# Changing a minibinder against Mini-ribonuclease 3

The target is Mini-ribonuclease 3 from Clostridia.

Target sequence: MTEETARLLNPLQLAYIGDTVWDLLVRTRLLYRGRNLRHMHQEAVAHVNAAAQAAALRRLEGVTTEQENDILRRGRNAHARHPVPKNQDPGDYSAATALEALIGYLYVTGQEERLLQLFDISQQEE

Starting binder sequence: SDSFRDLVLDIFKSASSAFIDLLSSGGGNVEDVLDEFEKYFKKMVEEKRKSFSDETSEEMVDFLIELLKRMINLLKLMGERYGDDRN

The two are predicted to dock like this:
């Protein structure tokens, strides 16, 4: 898929793809780390919620390119007219959408190596 | 056109979830599951392409194929990156 096709997707559509891809990344990595398959769903939920995604995005600070930062900004602003879901921090929700838009963008433009590089960095605990 | 694009994205999400369920239940040879998944989805997409002959439907099927192809590529790279025993 070319960047031309990616430009046809709005930030929320990119975030929708990114949500799916992020879930896939989290669950597949848990399998390779030898996690108990029976409990994989419970562990995956802990890594795909908005607060976890916001933390993951913070770990990418200073690592992303200018183009990637443009995508993050557009994703962060994609819900300007929508209320934040109840019981969710507005900053976390905004950050989660930004991360998902970036992941979706890298996915549809065929940047799988870059996507995995950023995923690894985002999952590093200090 | 956005409604068709949203439909394709929903199908993509469902396919990803089905793959994860298969992998979780299947006892873990990612490459075998992935080969079978790719084969089944290519066949299903070709059958749907024959059923939908207008230009809009064909464009949406091509988009879905591309999304699924990239999922396959991503999963293969994850095996290379995180797998200790890839055969």
């Amino acid at each position: 898929m070319t960047e031309e096709t990616a430009r046809l997707l709005n930030p929320l559509q990119l975030a929708y793809i990114g949500d799916t891809v992020w879930d896939l990344l989290v669950r597949t990595r848990l399998l390779y780390r030898g996690r108990n398959l029976r409990h994989m769903h419970q562990e995956a939920v802990a890594h795909v919620n908005a607060a976890a995604q916001a933390a993951a995005l913070r770990r990418l600070e200073g690592v992303t390119t200018e183009q990637e930062n443009d995508i993050l900004r557009r994703g962060r602003n994609a819900h300007a007219r929508h209320p934040v879901p109840k019981n969710q921090d507005p900053g976390d929700y905004s950050a989660a959408t930004a991360l998902e838009a970036l992941i979706g963008y890298l996915y549809v433009t065929g940047q799988e190596e870059r996507l995995l590089q950023l995923f690894d960095i985002s999952q590093q605990e200090e | 056109s956005d409604s068709f694009r949203d439909l394709v994205l929903d199908i993509f999400k469902s396919a990803s979830s089905a793959f994860i369920d298969l992998l979780s239940s299947g006892g873990g040879n990612v490459e075998d599951v992935l080969d079978e998944f790719e084969k089944y989805f290519k066949k299903m997409v070709e059958e749907k392409r024959k059923s939908f002959s207008d230009e809009t439907s064909e464009e949406m099927v091509d988009f879905l194929i591309e999304l699924l192809k990239r999922m396959i590529n991503l999963l293969k790279l994850m095996g290379e990156r995180y797998g200790d025993d890839r055969n």

All structures and binding effects here are computed rather than measured, and may be mistaken.

## Arg70→Lys + Arg81→Lys

With Arg70→Lys + Arg81→Lys, predicted binding is about level with the starting design, which is the reference.

Both changes lie in binder helix 3. Lys70 stays against target Tyr107 and Val108 but lacks arginine's hydrogen bonds to the target backbone and its salt bridge to Glu112. Lys81 keeps the bridge to target Asp120 and drops the one to Glu113. Lysine preserves the charge with fewer hydrogen-bond donors, which seems sufficient here.

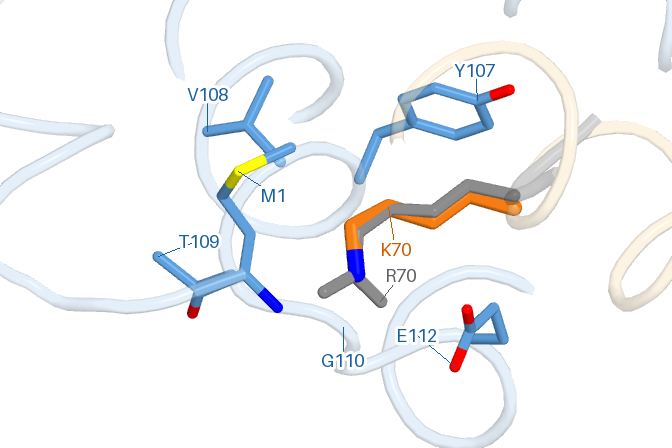
Arg70→Lys near target Met1, Tyr107, Val108 and Glu112, with the old side chain gray, the new one orange and target residues blue. The close-ups each come from a single predicted structure, whose polar contacts are dashed; the description keeps to bonds found in a majority of the models.

## Arg70→Ile + Leu74→Trp

For Arg70→Ile + Leu74→Trp, the predicted outcome is a large loss of affinity.

In the reference, Leu74 of binder helix 3 nestles among target Leu25, Tyr107, Glu112 and Leu116. Tryptophan may be too bulky there, and isoleucine cannot make Arg70's polar contacts. This variant cannot be placed reliably on the target, so both explanations are conjecture.

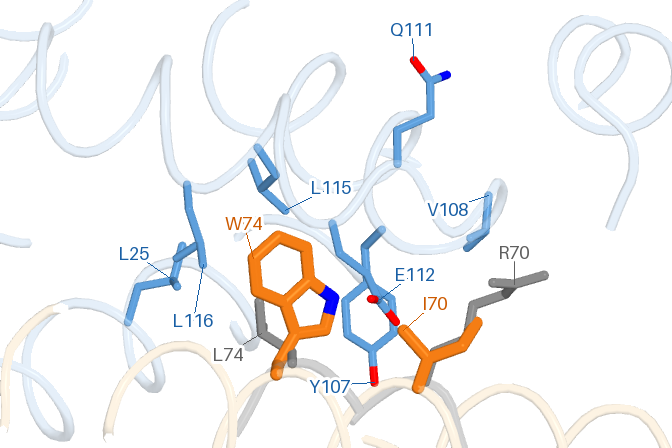
Leu74→Trp and Arg70→Ile beside target Leu25, Tyr107, Glu112 and Leu116.

## Lys13→Arg + Asp62→Asn

Following Lys13→Arg + Asp62→Asn, the binder is predicted to bind about as strongly as before.

In binder helix 1, Arg13 preserves lysine's salt bridge to target Asp19 and its packing with Tyr16, adding a hydrogen bond to that tyrosine. Binder position 62, in helix 3, makes no lasting contact either way. Some packing with target Met1 and Leu9 disappears, and the reference stands.

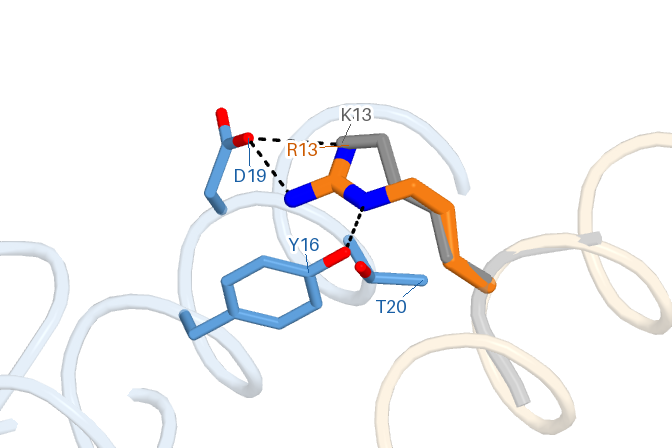
Lys13→Arg beside target Tyr16, Asp19 and Thr20.

## Lys13→Phe + Leu77→Tyr

With Lys13→Phe + Leu77→Tyr, the binder is expected to hold the target about as tightly as the reference.

Phe13 gives up the salt bridge to target Asp19 and rests against Thr20. In binder helix 3, Tyr77 touches target Glu112, where leucine also reached Glu113. The tolerance suggests that the Asp19 bridge is dispensable, as exposed salt bridges often are.

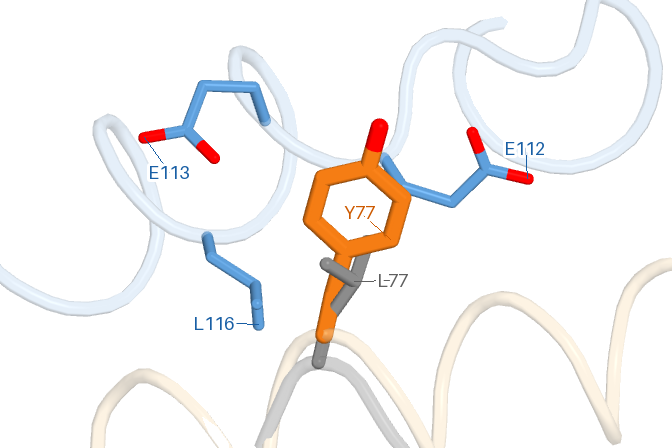
Leu77→Tyr near target Glu112, Glu113 and Leu116.

## Phe12→His + Asp85→Leu

Phe12→His + Asp85→Leu gives a predicted improvement on the reference.

Phe12, in binder helix 1, lies against target Thr20, Val21 and Tyr107. Histidine loses Val21 but keeps the other two and hydrogen-bonds to Tyr107, so a ring with a polar atom may suit this spot. Binder position 85, in helix 3, has no persistent contact before or after, although an indirect effect cannot be excluded. Elsewhere, binder Leu23 and Ser24 gain packing with target Thr28 and Leu31, while the Asp19 bridge disappears. Both changes are carried forward in the new reference.

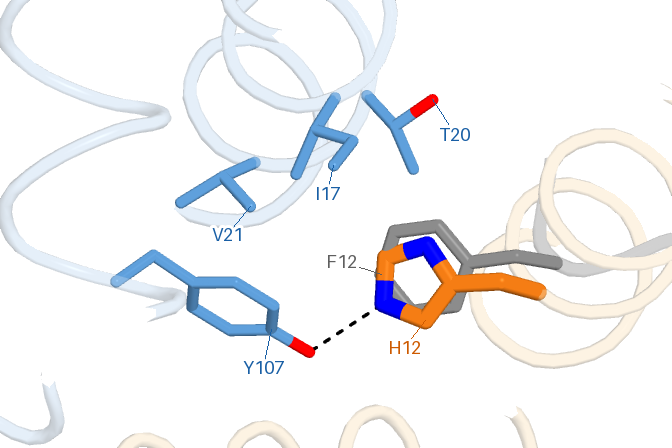
Phe12→His among target Ile17, Thr20, Val21 and Tyr107.

## Lys13→Thr + Ile20→Phe

The computed result of Lys13→Thr + Ile20→Phe is a loss of affinity.

Both sit in binder helix 1. Thr13 only grazes target Thr20, which lysine now packs against, while Phe20 keeps isoleucine's partners, target Leu24 and Arg27. Nearby, binder Leu23 and Ser24 lose their newly gained contacts. The larger ring may displace this end of the helix, or threonine may weaken the helix itself.

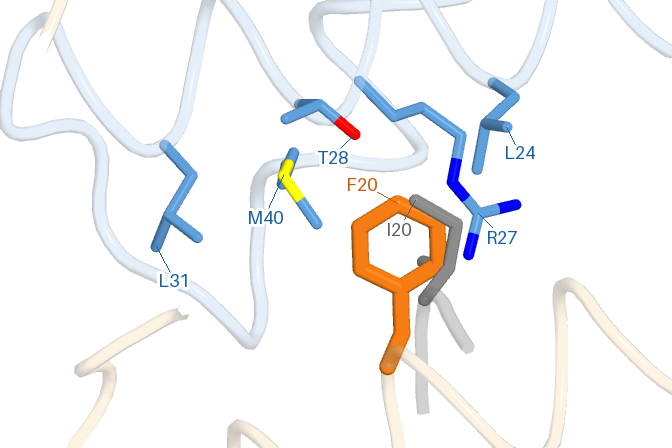
Ile20→Phe facing target Leu24, Arg27, Thr28 and Leu31.

## Arg5→Ala + Leu77→Ile

After Arg5→Ala + Leu77→Ile, modelled binding is about as strong as before.

Arg5, early in binder helix 1, only brushes target Leu8, Leu9 and Gln13, so alanine has little to lose. Ile77 retains target Glu112 and Leu116 but not Glu113. Both binder positions appear tolerant.

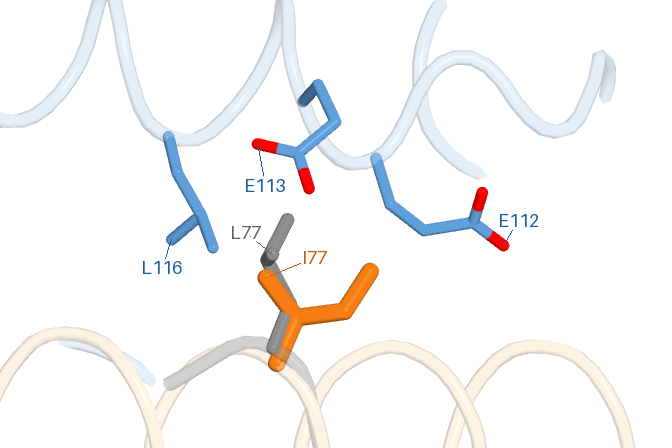
Leu77→Ile beside target Glu112, Glu113 and Leu116.

## His12→Ala + Phe63→Ile

Following His12→Ala + Phe63→Ile, the binder is expected to bind far less tightly.

Ala12 loses both the packing and the hydrogen bond with target Tyr107. In binder helix 3, Phe63 covers target Met1 and Leu9, whereas isoleucine scarcely reaches Met1. Binder Met71 and Leu74 also lose contact with Tyr107. Removing two rings probably leaves the interface underfilled, but their shares of the loss cannot be separated.

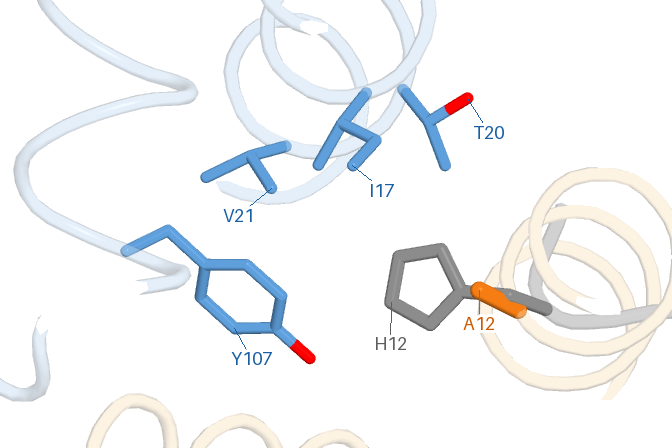
His12→Ala near target Thr20, Val21 and Tyr107.

## Leu9→Ile + Ser24→Arg

The binder changes Leu9→Ile + Ser24→Arg give a predicted step back from the reference.

In helix 1, binder Leu9 spans target Tyr16 and Ile17, but isoleucine reaches only Tyr16. Further along, Arg24 keeps serine's contact with target Leu31 and adds Leu37. Binder Asp10 loses its hydrogen bond to target Tyr16. Isoleucine branches closer to the backbone and may fit less well, though arginine could also contribute.

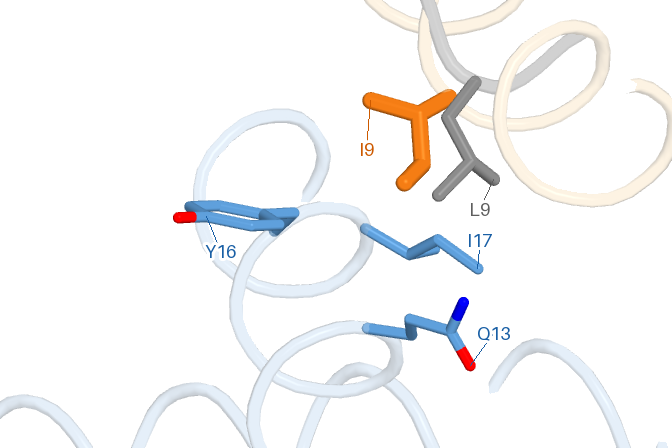
Binder Leu9→Ile beside target Gln13, Tyr16 and Ile17.

## Ile20→Leu + Leu77→Phe

For Ile20→Leu + Leu77→Phe, the prediction is essentially unchanged affinity.

Leu20 meets target Leu24 and Arg27 just as isoleucine does, consistent with their similar size and hydrophobicity. Phe77 keeps target Glu112 and Glu113 and lets go of Leu116. Binder position 77 again seems indifferent to side-chain shape.

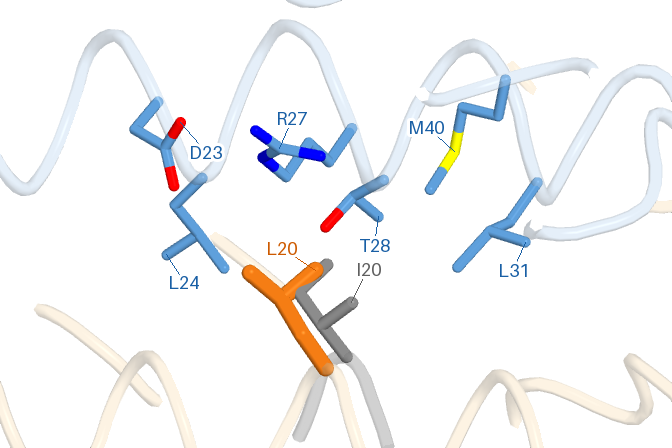
Ile20→Leu near target Leu24, Arg27, Thr28 and Leu31.

## Phe63→Lys + Arg86→Lys

Following Phe63→Lys + Arg86→Lys, the binder is predicted to bind more weakly.

Lys63 finds no stable partner where phenylalanine met target Met1 and Leu9. In the binder's terminal loop, position 86 shifts from target Tyr32 to Arg33. A charged side chain is plausibly a poor replacement for a ring beside two hydrophobic residues. Both variants that replace Phe63 fare worse, though each carries a second change.

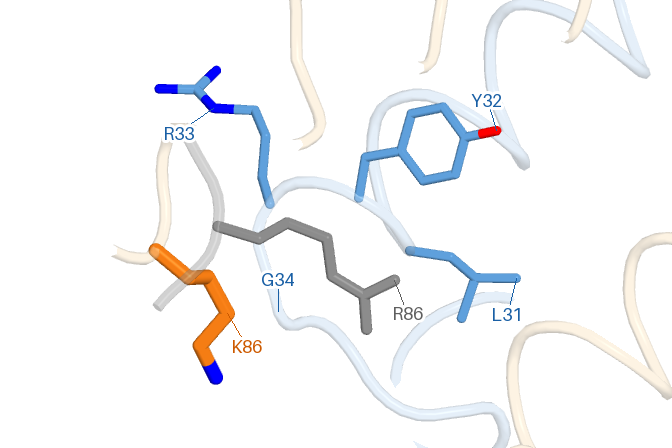
Arg86→Lys beside target Leu31, Tyr32 and Arg33.

## Ile20→Val + Tyr82→Phe

With Ile20→Val + Tyr82→Phe, the binder is expected to hold the target much less tightly.

The smaller Val20 keeps target Arg27 and picks up Met40, but loses Leu24. In binder helix 3, Phe82 lacks the hydroxyl that hydrogen-bonds to target Asp120, although its ring touches more neighbours, adding Arg29 and Phe119. The bond from binder Asp10 to target Tyr16 also goes. Poorer coverage of target Leu24 may matter, but the contacts do not clearly explain so large a drop.

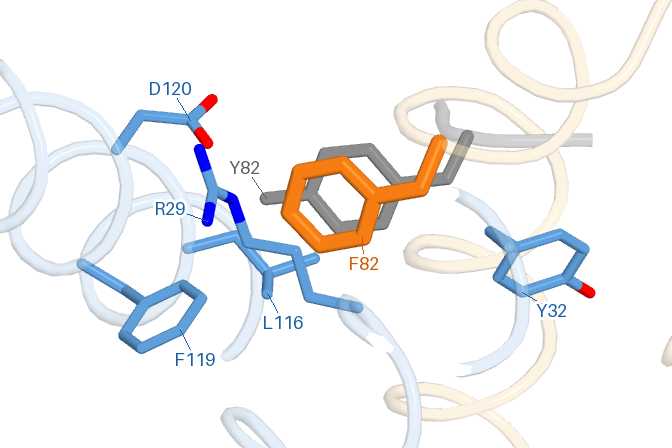
Tyr82→Phe among target Arg29, Tyr32, Phe119 and Asp120.

## Val33→Ala + Arg70→Lys

Val33→Ala + Arg70→Lys improves on the reference in predicted binding.

In this reference, Arg70 only leans on target Tyr107 and Gly110. Lys70 contacts target Met1, Tyr107 and Val108 and hydrogen-bonds to the Val108 backbone. Position 33, in binder helix 2, has no regular target contact, but alanine might alter how the helices settle: binder Ile20 now reaches target Thr28, and binder Leu23 reaches target Tyr32.

Arg70→Lys brought no gain in the first variant, with a different partner and background, so lysine alone cannot take the credit. Both changes are carried forward in the new reference.

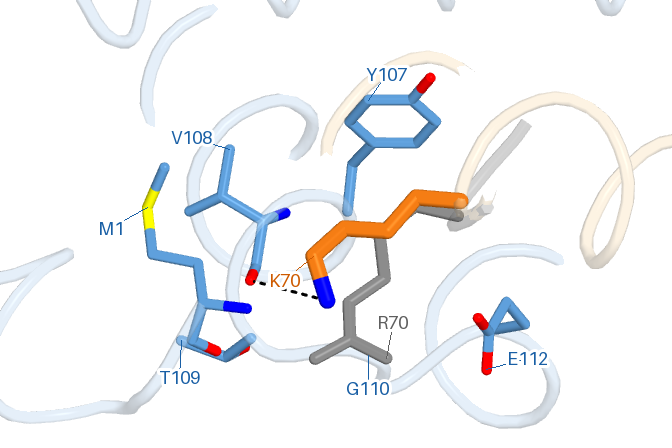
Arg70→Lys beside target Met1, Tyr107, Val108 and Gly110.

## Phe19→Glu + Leu23→Met

For Phe19→Glu + Leu23→Met, the computed outcome is a steep fall in affinity.

In binder helix 1, Phe19 lightly touches target Leu24, Thr28 and Tyr32, while glutamate sits against the hydrophobic Leu24. Met23 keeps only target Leu31, losing Thr28 and Tyr32. Binder Lys70 also loses its bond to the target backbone. Burying an unpaired charge and thinning the neighbouring packing are both plausible costs.

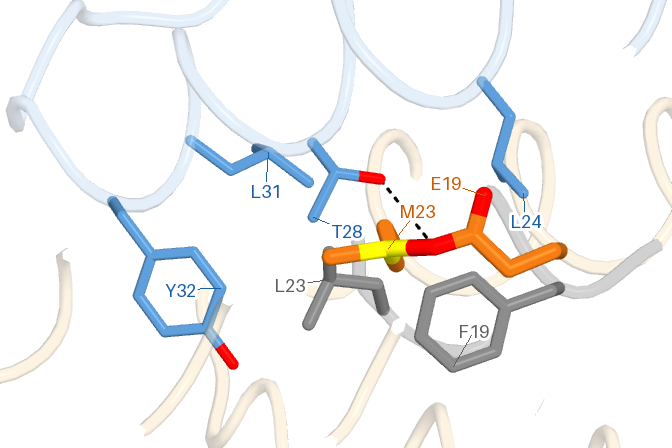
Leu23→Met and Phe19→Glu facing target Leu24, Thr28, Leu31 and Tyr32.

## Lys13→Arg + Ser24→Ala

After Lys13→Arg + Ser24→Ala, the binder is modelled as binding about as strongly as before.

Where lysine simply rests on target Thr20, Arg13 hydrogen-bonds to target Tyr16 and Thr20 and forms a salt bridge with Asp19. Ala24 keeps serine's contact with target Leu31. Extra polar contacts at binder position 13 again bring no evident benefit, perhaps because they merely replace bonds to water.

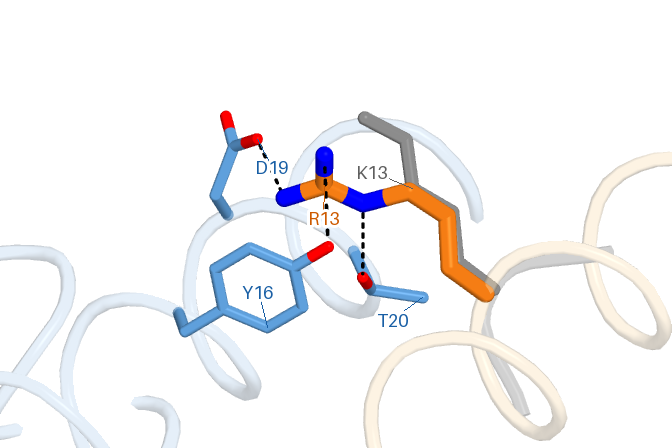
Lys13→Arg near target Tyr16, Asp19 and Thr20.

## Asp2→Glu + Arg86→Tyr

Following Asp2→Glu + Arg86→Tyr, binding is expected to be about as tight as in the reference.

At the start of binder helix 1, Glu2 loses aspartate's hydrogen bond to target Gln13 and only skims the surface. Tyr86 keeps target Tyr32 and adds Arg33. These chain ends may contribute little, or the two effects may cancel.

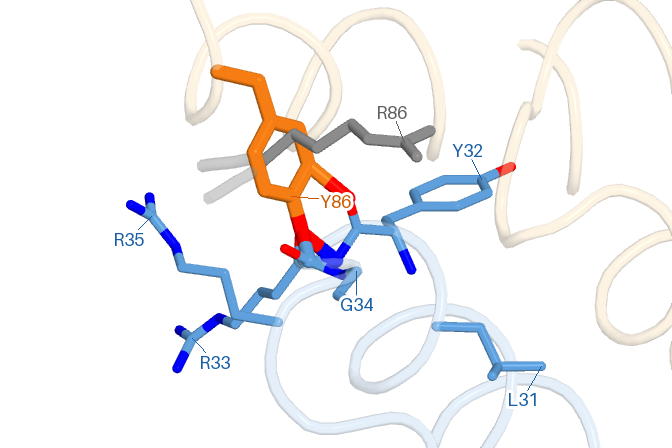
Arg86→Tyr beside target Tyr32, Arg33 and Gly34.

## His12→Ser + Asn73→Arg

His12→Ser + Asn73→Arg is predicted to fall far behind the reference.

Ser12 loses histidine's packing and hydrogen bond with target Tyr107 and hardly reaches Thr20. In binder helix 3, Arg73 turns a marginal contact with target Glu112 into a salt bridge, but helix 1 loses contacts with target Gln13 and Tyr16. Together with the alanine variant, this suggests that binder position 12 needs a ring's bulk, and that polarity alone is insufficient.

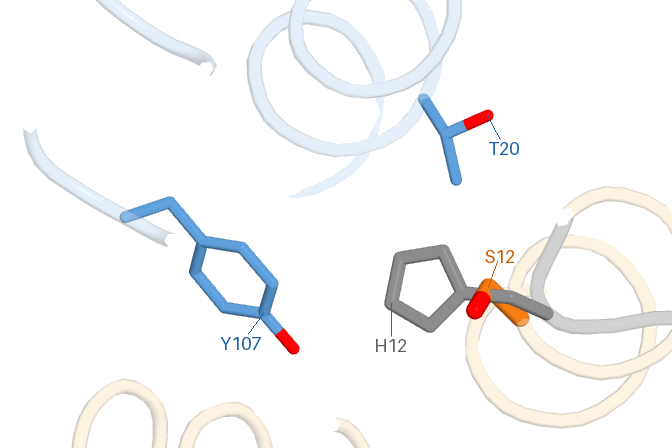
His12→Ser near target Thr20 and Tyr107.

## Gly27→Ile + Met71→Ala

The predicted outcome of Gly27→Ile + Met71→Ala is a large loss of affinity.

Met71, in binder helix 3, reaches target Leu24 and makes a backbone hydrogen bond with Tyr107. Alanine touches Tyr107 but keeps neither interaction, probably leaving a gap. Binder position 27 has no sustained target contact in either form. It could still matter, since loop glycines often adopt conformations that isoleucine resists.

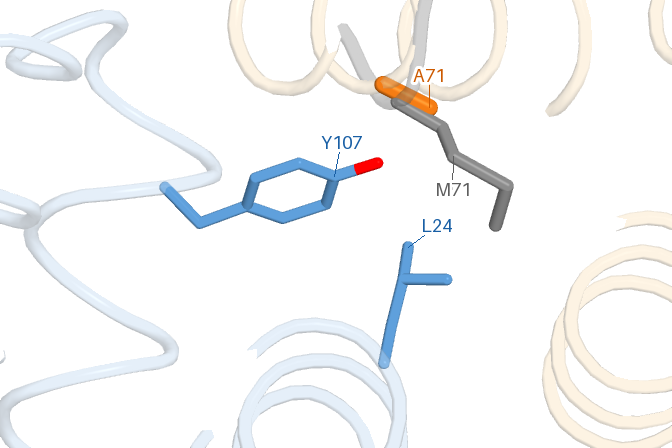
Met71→Ala beside target Leu24 and Tyr107.

## Ser24→Trp + Tyr82→Ile

Following Ser24→Trp + Tyr82→Ile, predicted binding is about as strong as before.

Trp24 keeps target Leu31 and extends to Leu37. Ile82 retains only target Tyr32, losing Arg29 and the hydrogen bond to Asp120. Tryptophan may compensate, or that bond may matter little. Either way, the large loss with Ile20→Val + Tyr82→Phe cannot simply be blamed on the missing hydroxyl.

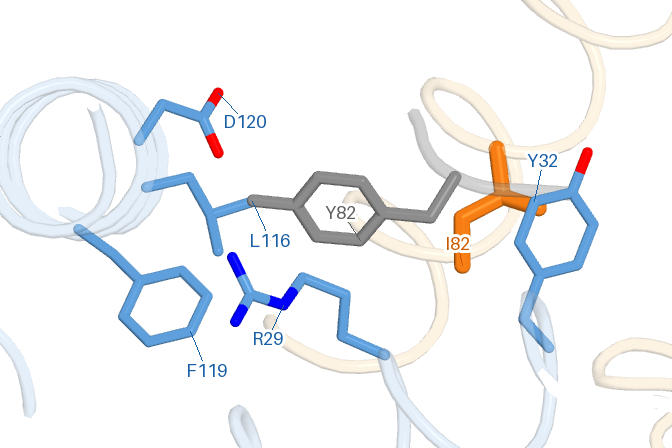
Tyr82→Ile among target Arg29, Tyr32 and Asp120.

## Phe12→His + Val33→Ala + Arg70→Lys + Asp85→Leu

The best design overall carries these four changes. It is predicted to bind better than the start, and its interface is modelled with confidence.

Final binder sequence: SDSFRDLVLDIHKSASSAFIDLLSSGGGNVEDALDEFEKYFKKMVEEKRKSFSDETSEEMVDFLIELLKKMINLLKLMGERYGDLRN

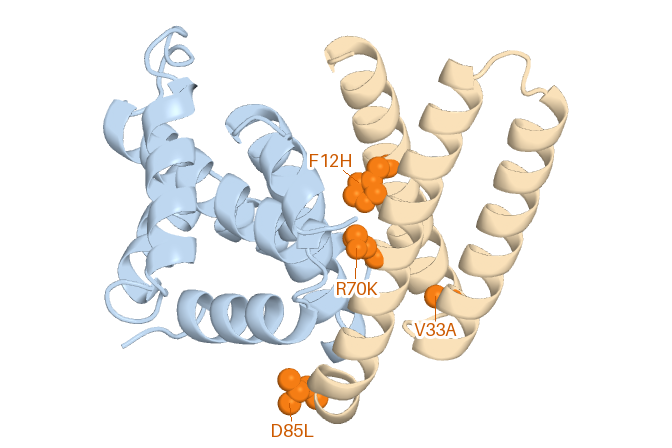
The whole final complex, with the target pale blue, the binder pale orange and the side chains that differ from the start as orange spheres.

## What this target wants from a binder

The predictions favor a largely hydrophobic face on binder helices 1 and 3, fitted around target Leu24 and Tyr107. Because the changes come in pairs, preferences at single positions are inferences.

On binder helix 1, they favor a ring at position 12, with histidine able to hydrogen-bond to target Tyr107. Around it belong leucine at 9 and 23, phenylalanine at 19, and isoleucine or leucine at 20. On binder helix 3, they favor Phe63 against target Met1, Met71 reaching target Leu24, and Leu74 beside target Leu25 and Leu116. Binder position 70 suits a long, positively charged side chain, lysine in the best design. Binder Leu75 and Met78 also line the interface but are untested.

Binder positions 2, 5, 77 and 86 appear permissive, and extra polar contacts at 13 show no predicted benefit. The changes to avoid are those that accompany predicted losses: small residues at binder positions 12 or 71, valine or phenylalanine at 20, a charge at 19, removal of the ring at 63, and tryptophan at 74 combined with isoleucine at 70.